Design review of a minibinder against shikimate kinase

The target is shikimate kinase from Cytophagales, an enzyme that phosphorylates shikimate on the route to the aromatic amino acids.

Target sequence: MKIYLIGMPGSGKTTLGRQLAEELLLLFVDLDKEIERQEGKSISQIFAEQGEDYFRQVESRLLTEWASSTKGFVMATGGGAPCFYNGMDTILKTGFSIFLDVPVSELLARLDRKTDRPLLHAADAAERREKITTMSHVRQPIYATANVTIHNADLPALLKAIHLKN

The binder is an 83-residue miniprotein with this starting sequence: MKPELARQVDAVVARYREGVRRTDALGPGAESLARYRVVLRRELLALHALFEGATPSEKEEIAEVGRGFYQHAKRKIAYYAQQ

Modelled complex:
């Protein structure tokens, strides 16, 4: 059984994905961490040294390899993975996809409480809010083509959605 | 926004509208919903590709188009999902 969690940064993919995988006795996969492990460097270093196009190719290749495997898993996808190289099509063809829909205001609050990475290139909070908002307007509609959308998800809601699809 | 980019965004919108006309002709149901989702995803991915290559001010304009797609998509999905 393959389950894909999709959503913006700060939507809870990693935290909820790990909890869901534990409950279902499935492997937990963080796609961004798999990329870093395979490349031997951080995503920031990949962008700086080899560029975004290279990163997106690696992202697409690893997504496809996991999707084509015989393994069951819960995957926390990167925010861009559904959006490049037909990643959303790969997800829809191979498993059950859940869009974790979180309002932009809540995403920003969560990111302010956590160690935040590339999203903080903005000089101040207003610029960061604008970047996240404009990105959300073009990416969230793509995520919404997932099998299920859950607003402000928690583990019980995820389990219910999986139970109803089975 | 640059004339070439504006023309590309207009092409995305035009293809989307044509796809919706075709799926509307099927009426509501599982087939029209499934076909609509294919059209929607294809054009959203095309819009996203244009967004990624755009300047910051152009990104704001393209994002507003994306917001419009999302609002329209919610209404169409509800319509097609009816028996």
């Amino acid at each position: 059984m393959k389950i894909y969690l999709i959503g913006m940064p700060g939507s809870g993919k990693t935290t909820l994905g790990r909890q869901l995988a534990e409950e279902l006795l499935l492997l937990f996969v963080d796609l961004d961490k798999e990329i870093e492990r395979q490349e031997g460097k951080s995503i920031s270093q990949i962008f700086a040294e080899q560029g975004e196009d290279y990163f997106r190719q690696v992202e697409s290749r690893l997504l496809t390899e996991w999707a084509s495997s015989t393994k069951g898993f819960v995957m926390a996808t990167g925010g861009g993975a559904p959006c490049f190289y037909n990643g959303m099509d790969t997800i829809l063809k191979t498993g059950f996809s859940i869009f974790l829909d979180v309002p932009v205001s809540e995403l920003l609050a969560r990111l302010d409480r956590k160690t935040d990475r590339p999203l903080l290139h903005a000089a101040d909070a207003a610029e960061r809010r604008e970047k996240i908002t404009t990105m959300s307007h073009v990416r969230q509609p793509i995520y919404a083509t997932a099998n299920v959308t859950i607003h402000n998800a928690d583990l019980p809601a995820l389990l219910k959605a999986i139970h109803l699809k089975n | 926004m640059k004339p070439e980019l504006a023309r590309q965004v207009d092409a995305v919108v035009a293809r989307y509208r044509e796809g919706v006309r075709r799926t509307d002709a099927l009426g509501p149901g599982a087939e029209s919903l499934a076909r609509y989702r294919v059209v929607l995803r294809r054009e959203l991915l095309a819009l996203h590709a244009l967004f990624e290559g755009a300047t910051p001010s152009e990104k704001e304009e393209i994002a507003e188009v994306g917001r419009g797609f999302y609002q329209h998509a919610k209404r169409k999905i509800a319509y097609y999902a009816q028996q």

The site centres on a helical stretch of the target running from Thr134 to Thr145, together with nearby Cys83, Phe84, Met88 and Leu92. Much of this surface is nonpolar, but it includes His137 and Arg139 and is bordered by acidic residues such as Glu52, Asp89 and Asp101. The binder meets it with its second and third helices.

All structures and outcomes here come from a model's predictions, and none has been confirmed by experiment. Each variant is compared with the template, meaning the best design up to that point, and every change is made in the binder.

1. E52Y leaves predicted binding essentially unchanged. In helix 2, the binder's Glu52 rests against target Phe84 and forms a salt bridge with Arg139, but it also lies near the like charge of the target's own Glu52. Tyrosine keeps the Phe84 contact, packs against target Glu52 and hydrogen-bonds to Asp53. These gains and the relief of repulsion may roughly offset the lost salt bridge. The change is not kept.

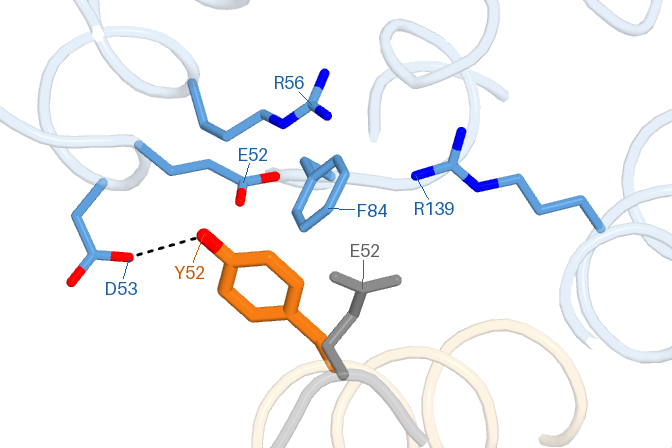
E52Y is shown with the old side chain in gray, the new one in orange, and target Glu52, Asp53, Arg56, Phe84 and Arg139 in blue. In every panel, a dashed line is a polar contact in that particular model; some don't hold up in repeat predictions, and the text doesn't count them.

2. H48V is strongly disfavored by the calculation. The binder's His48, in helix 2, sits among target Cys83, Phe84, Arg139 and Ile142 and makes a hydrogen bond to Arg139. With valine, the model cannot place the binder reliably. A short, branched side chain probably fails to span this space, and it has no group to form the hydrogen bond.

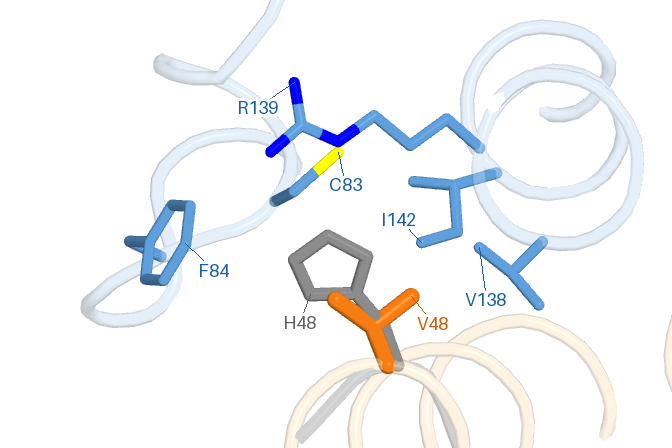
H48V is laid onto the template's pose, beside target Cys83, Phe84, Val138, Arg139 and Ile142.

3. H48N greatly reduces predicted binding. Asparagine can sometimes replace histidine as a hydrogen-bonding partner, yet here too no dependable complex emerges. Taken with the valine result, this suggests that the site needs the size and shape of the imidazole ring as well as its polarity. His48 stays in the template.

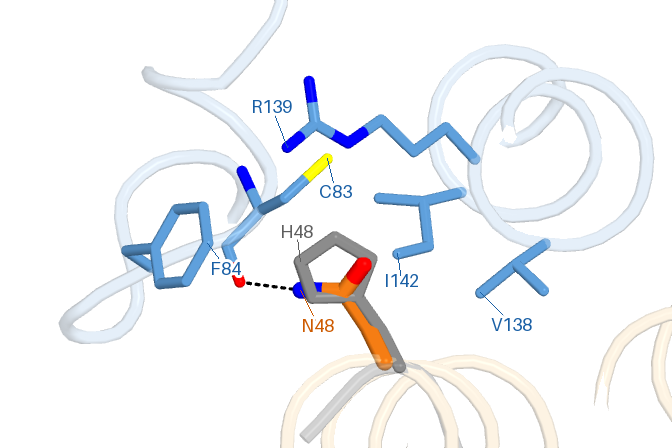
H48N is shown among target Cys83, Phe84, Val138, Arg139 and Ile142.

4. R37K improves predicted binding. Arg37, in the binder's helix 2, only grazes target Thr145, Ala146 and Asn147, whereas lysine lies against Thr145 and donates a hydrogen bond to the backbone of Ala146. Elsewhere, binder His48 gains contact with target Val138, and binder Ala63 loses contact with target His137. Since the charge is the same, the benefit probably comes from a better fit of the slimmer side chain where the target helix ends. This variant becomes the template.

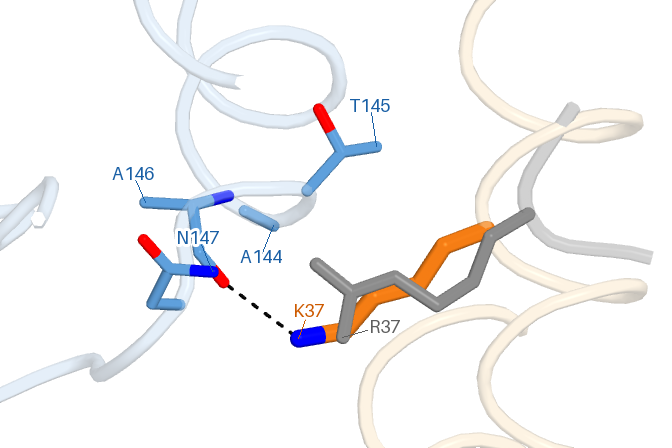
R37K is shown next to target Ala144, Thr145, Ala146 and Asn147.

5. E52M ranks far higher than the template. Methionine gives up the salt bridge to target Arg139, keeps the contact with Phe84 and reaches Met135. The binder's Phe51 also picks up contact with Met135, while its His48 slips away from target Val138. Both tyrosine and methionine remove the repulsion from target Glu52, so the advantage of methionine plausibly lies in flexible, nonpolar packing against Phe84 and Met135. The template now carries R37K/E52M.

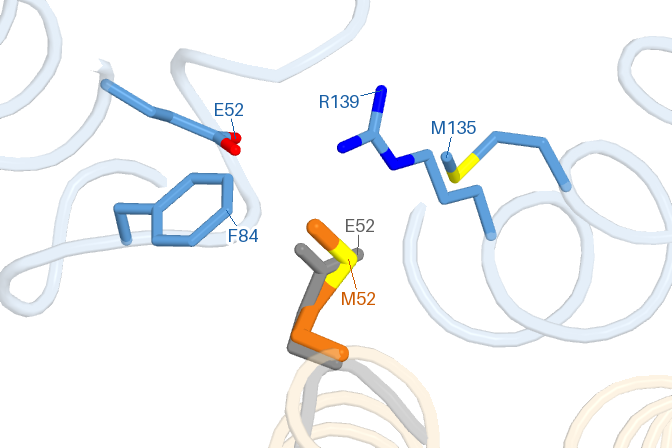
E52M is shown with target Glu52, Phe84, Met135 and Arg139.

6. R67K is predicted to be harmless, though it brings no gain. Arginine and lysine at this position in the binder's helix 3 both lie against target His137. Either long, positively charged side chain appears to serve, and the template retains Arg67.

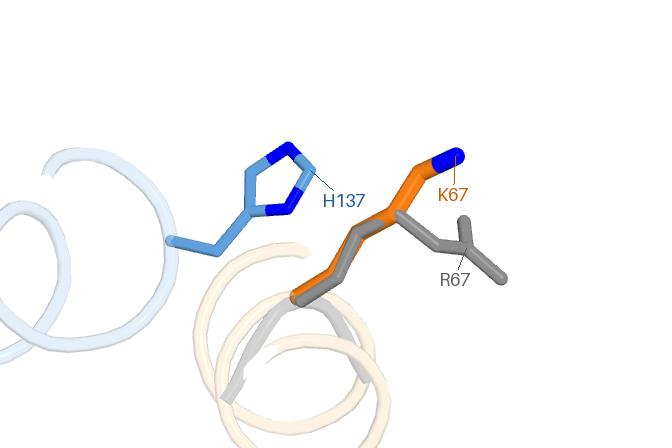
R67K is shown beside target His137.

7. L44K makes the design much less likely to bind, by the model. The binder's Leu44, in helix 2, covers target Pro141 and Ile142, and with lysine the prediction settles on no trustworthy arrangement. The likely cost is that of burying a long, charged side chain against a nonpolar surface. The change is dropped.

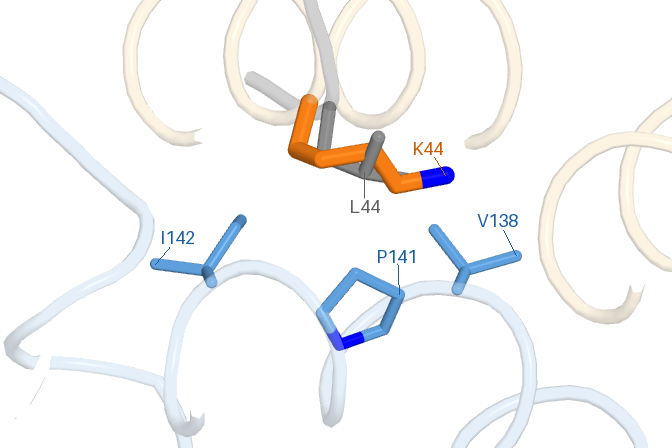
L44K is shown facing target Val138, Pro141 and Ile142.

8. F51V sharply reduces predicted binding. The ring of Phe51, in the binder's helix 2, spans target Thr134, Met135 and Val138. Valine reaches only Val138, and the neighbouring binder Met52 also loses its hold on Met135. Nonpolar character alone seems insufficient without the bulk to cover this patch, so the template keeps Phe51.

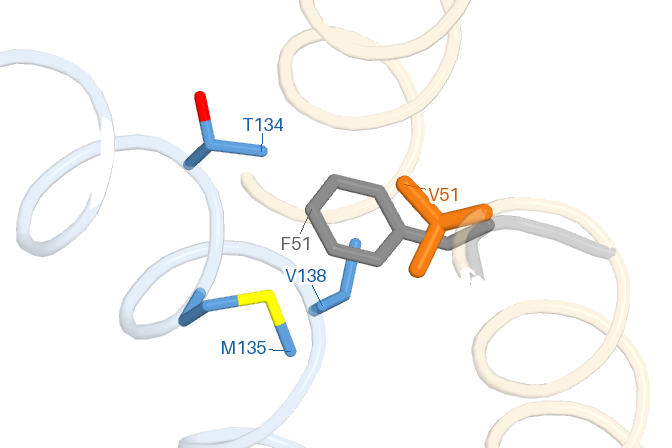
F51V is shown against target Thr134, Met135 and Val138.

9. K37E is predicted to be very harmful. The template's Lys37 touches target Thr145 and bonds to the Ala146 backbone, but the glutamate variant has no reliably modelled binding mode. Backbone carbonyls at the end of a helix generally welcome a positive hydrogen-bond donor, and a carboxylate would probably be repelled there. The template is unaltered.

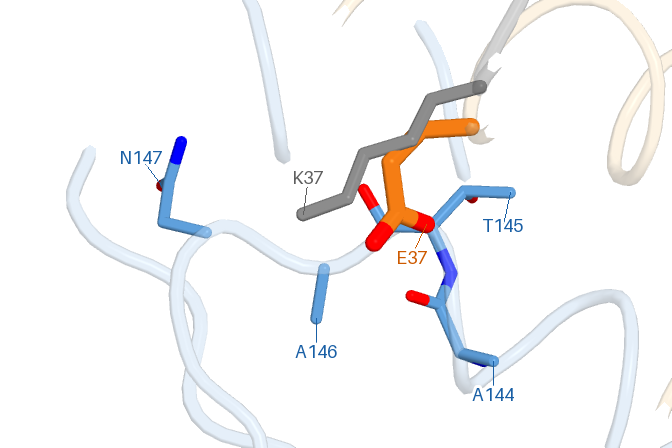
K37E is superimposed on the template's pose, near target Ala144, Thr145, Ala146 and Asn147.

10. K37Y ranks far lower than the template. Tyrosine still lies against target Thr145 but lacks the bond to the Ala146 backbone. Further away, binder Met52 gains contact with target Leu119, and binder Tyr70 loses the hydrogen bond it makes to target Asp101 in the template. These distant effects suggest that the binder shifts when the lysine anchor is removed. The change is not carried forward.

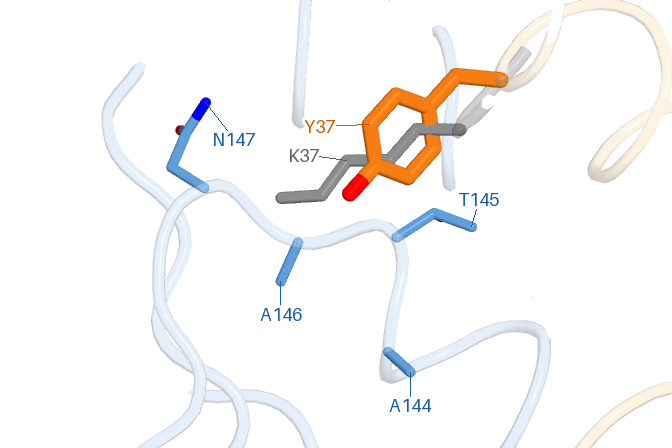
K37Y is shown with target Ala144, Thr145, Ala146 and Asn147.

11. A63V is heavily disfavored by the calculation. Ala63, in the binder's helix 3, touches target Thr134. Valine adds contact with His137, and binder Arg67 gains a hydrogen bond to that histidine. However, binder Tyr70 loses both its bond to target Asp101 and its contact with Ala144. The extra bulk may tilt helix 3, trading useful interactions further along for local ones. Alanine is retained.

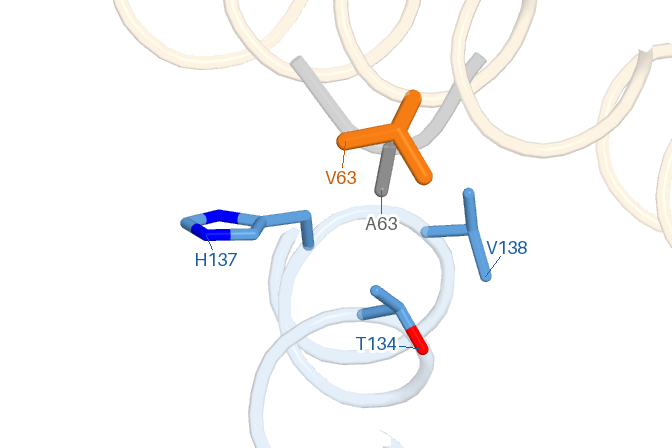
A63V is shown near target Thr134, His137 and Val138.

12. With K37L, predicted binding is greatly reduced. Leucine only brushes target Thr145 and its side chain cannot bond to the Ala146 backbone. The hydrogen bond from binder Tyr70 to target Asp101 is lost as well. The value of lysine therefore seems to lie in its well-placed amino group more than in its hydrocarbon stem, and it remains in the template.

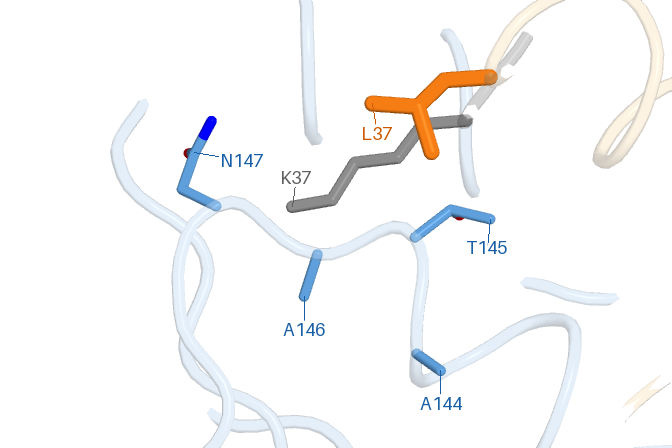
K37L is shown alongside target Ala144, Thr145, Ala146 and Asn147.

13. R67F gives a variant that the model finds far less likely to bind. Phenylalanine meets target His137 just as arginine does, so the contacts do not explain the drop. Because lysine is tolerated, a preference for a flexible, charged side chain is a reasonable guess. The binder keeps Arg67.

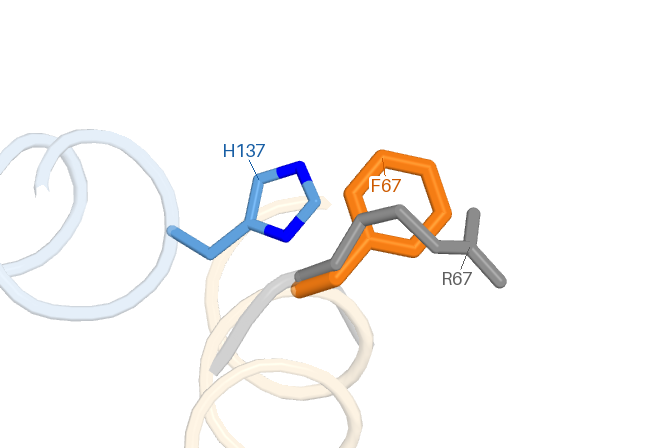
R67F is shown next to target His137.

14. G66W is predicted to be severely harmful. Gly66, in the binder's helix 3, makes only glancing contact with target His137 and Pro141, and tryptophan leaves the model unsure where the binder sits. What looks like room to fill is probably too narrow for an indole ring. Glycine stays.

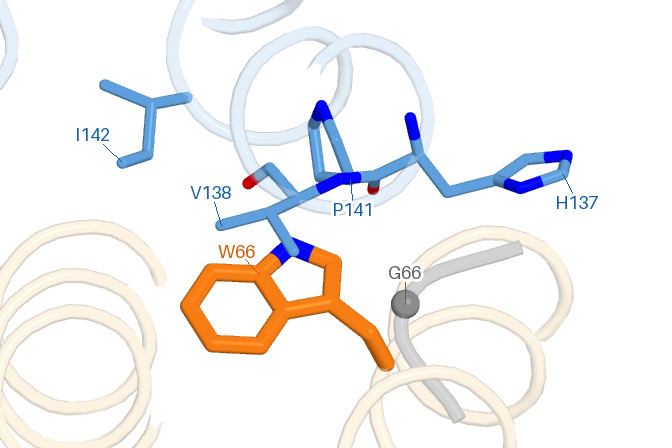
G66W is shown with target His137, Val138, Pro141 and Ile142.

15. L44S is favored by the calculation. Although smaller than leucine, serine still touches target Pro141 and Ile142. Around it, binder Leu47 and His48 gain contact with target Val138, and binder Phe69 reaches Pro141. A small residue may let both binder helices settle closer to the target, which would also fit the poor result with the long lysine. This variant becomes the template.

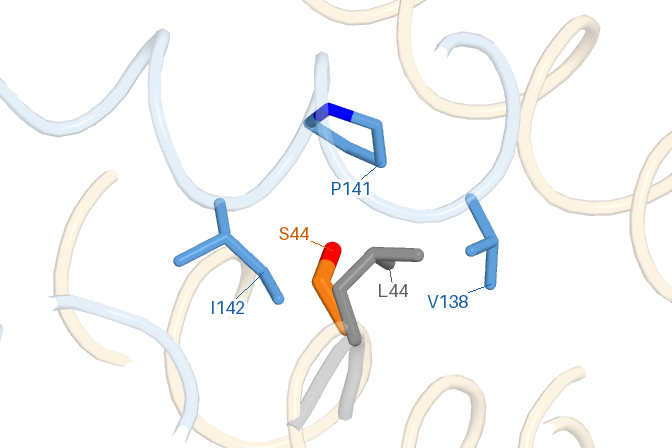
L44S is shown opposite target Val138, Pro141 and Ile142.

The best design overall carries R37K/L44S/E52M. It ranks far higher than the starting design, and its interface is predicted with confidence.

Final sequence: MKPELARQVDAVVARYREGVRRTDALGPGAESLARYKVVLRRESLALHALFMGATPSEKEEIAEVGRGFYQHAKRKIAYYAQQ

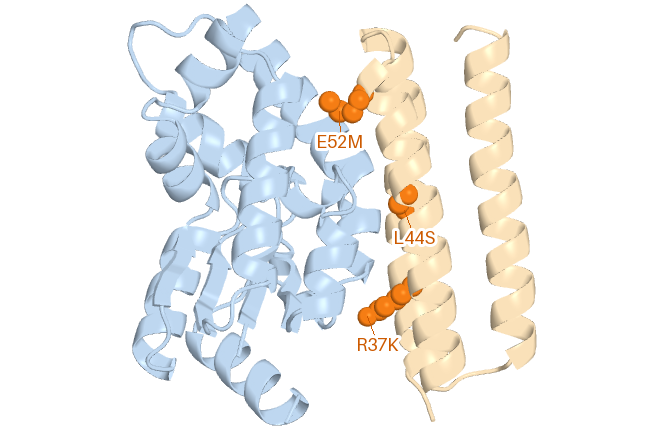
The final complex is shown with the target in pale blue, the binder in pale orange and the side chains of R37K/L44S/E52M as orange spheres.

The predictions favor a binder whose helix 2 carries most of the interface. They call for histidine at 48 to fit beside target Cys83, Phe84 and Ile142 and bond to Arg139, a large ring at 51 to cover target Thr134, Met135 and Val138, and methionine at 52 to bridge target Phe84 and Met135. Lysine is preferred at 37, where it reaches the backbone of target Ala146, and a small serine at 44, over target Pro141 and Ile142. On helix 3, the favored pattern is small residues at 63 and 66 and arginine or lysine at 67. The bond from binder Tyr70 to target Asp101 also looks worth preserving, although no variant tests it directly.

The changes predicted to do harm are shortening the binder's side chains at 48 or 51, placing lysine at 44, using an acidic, aromatic or aliphatic residue at 37, adding bulk at 63 or 66, and putting phenylalanine at 67.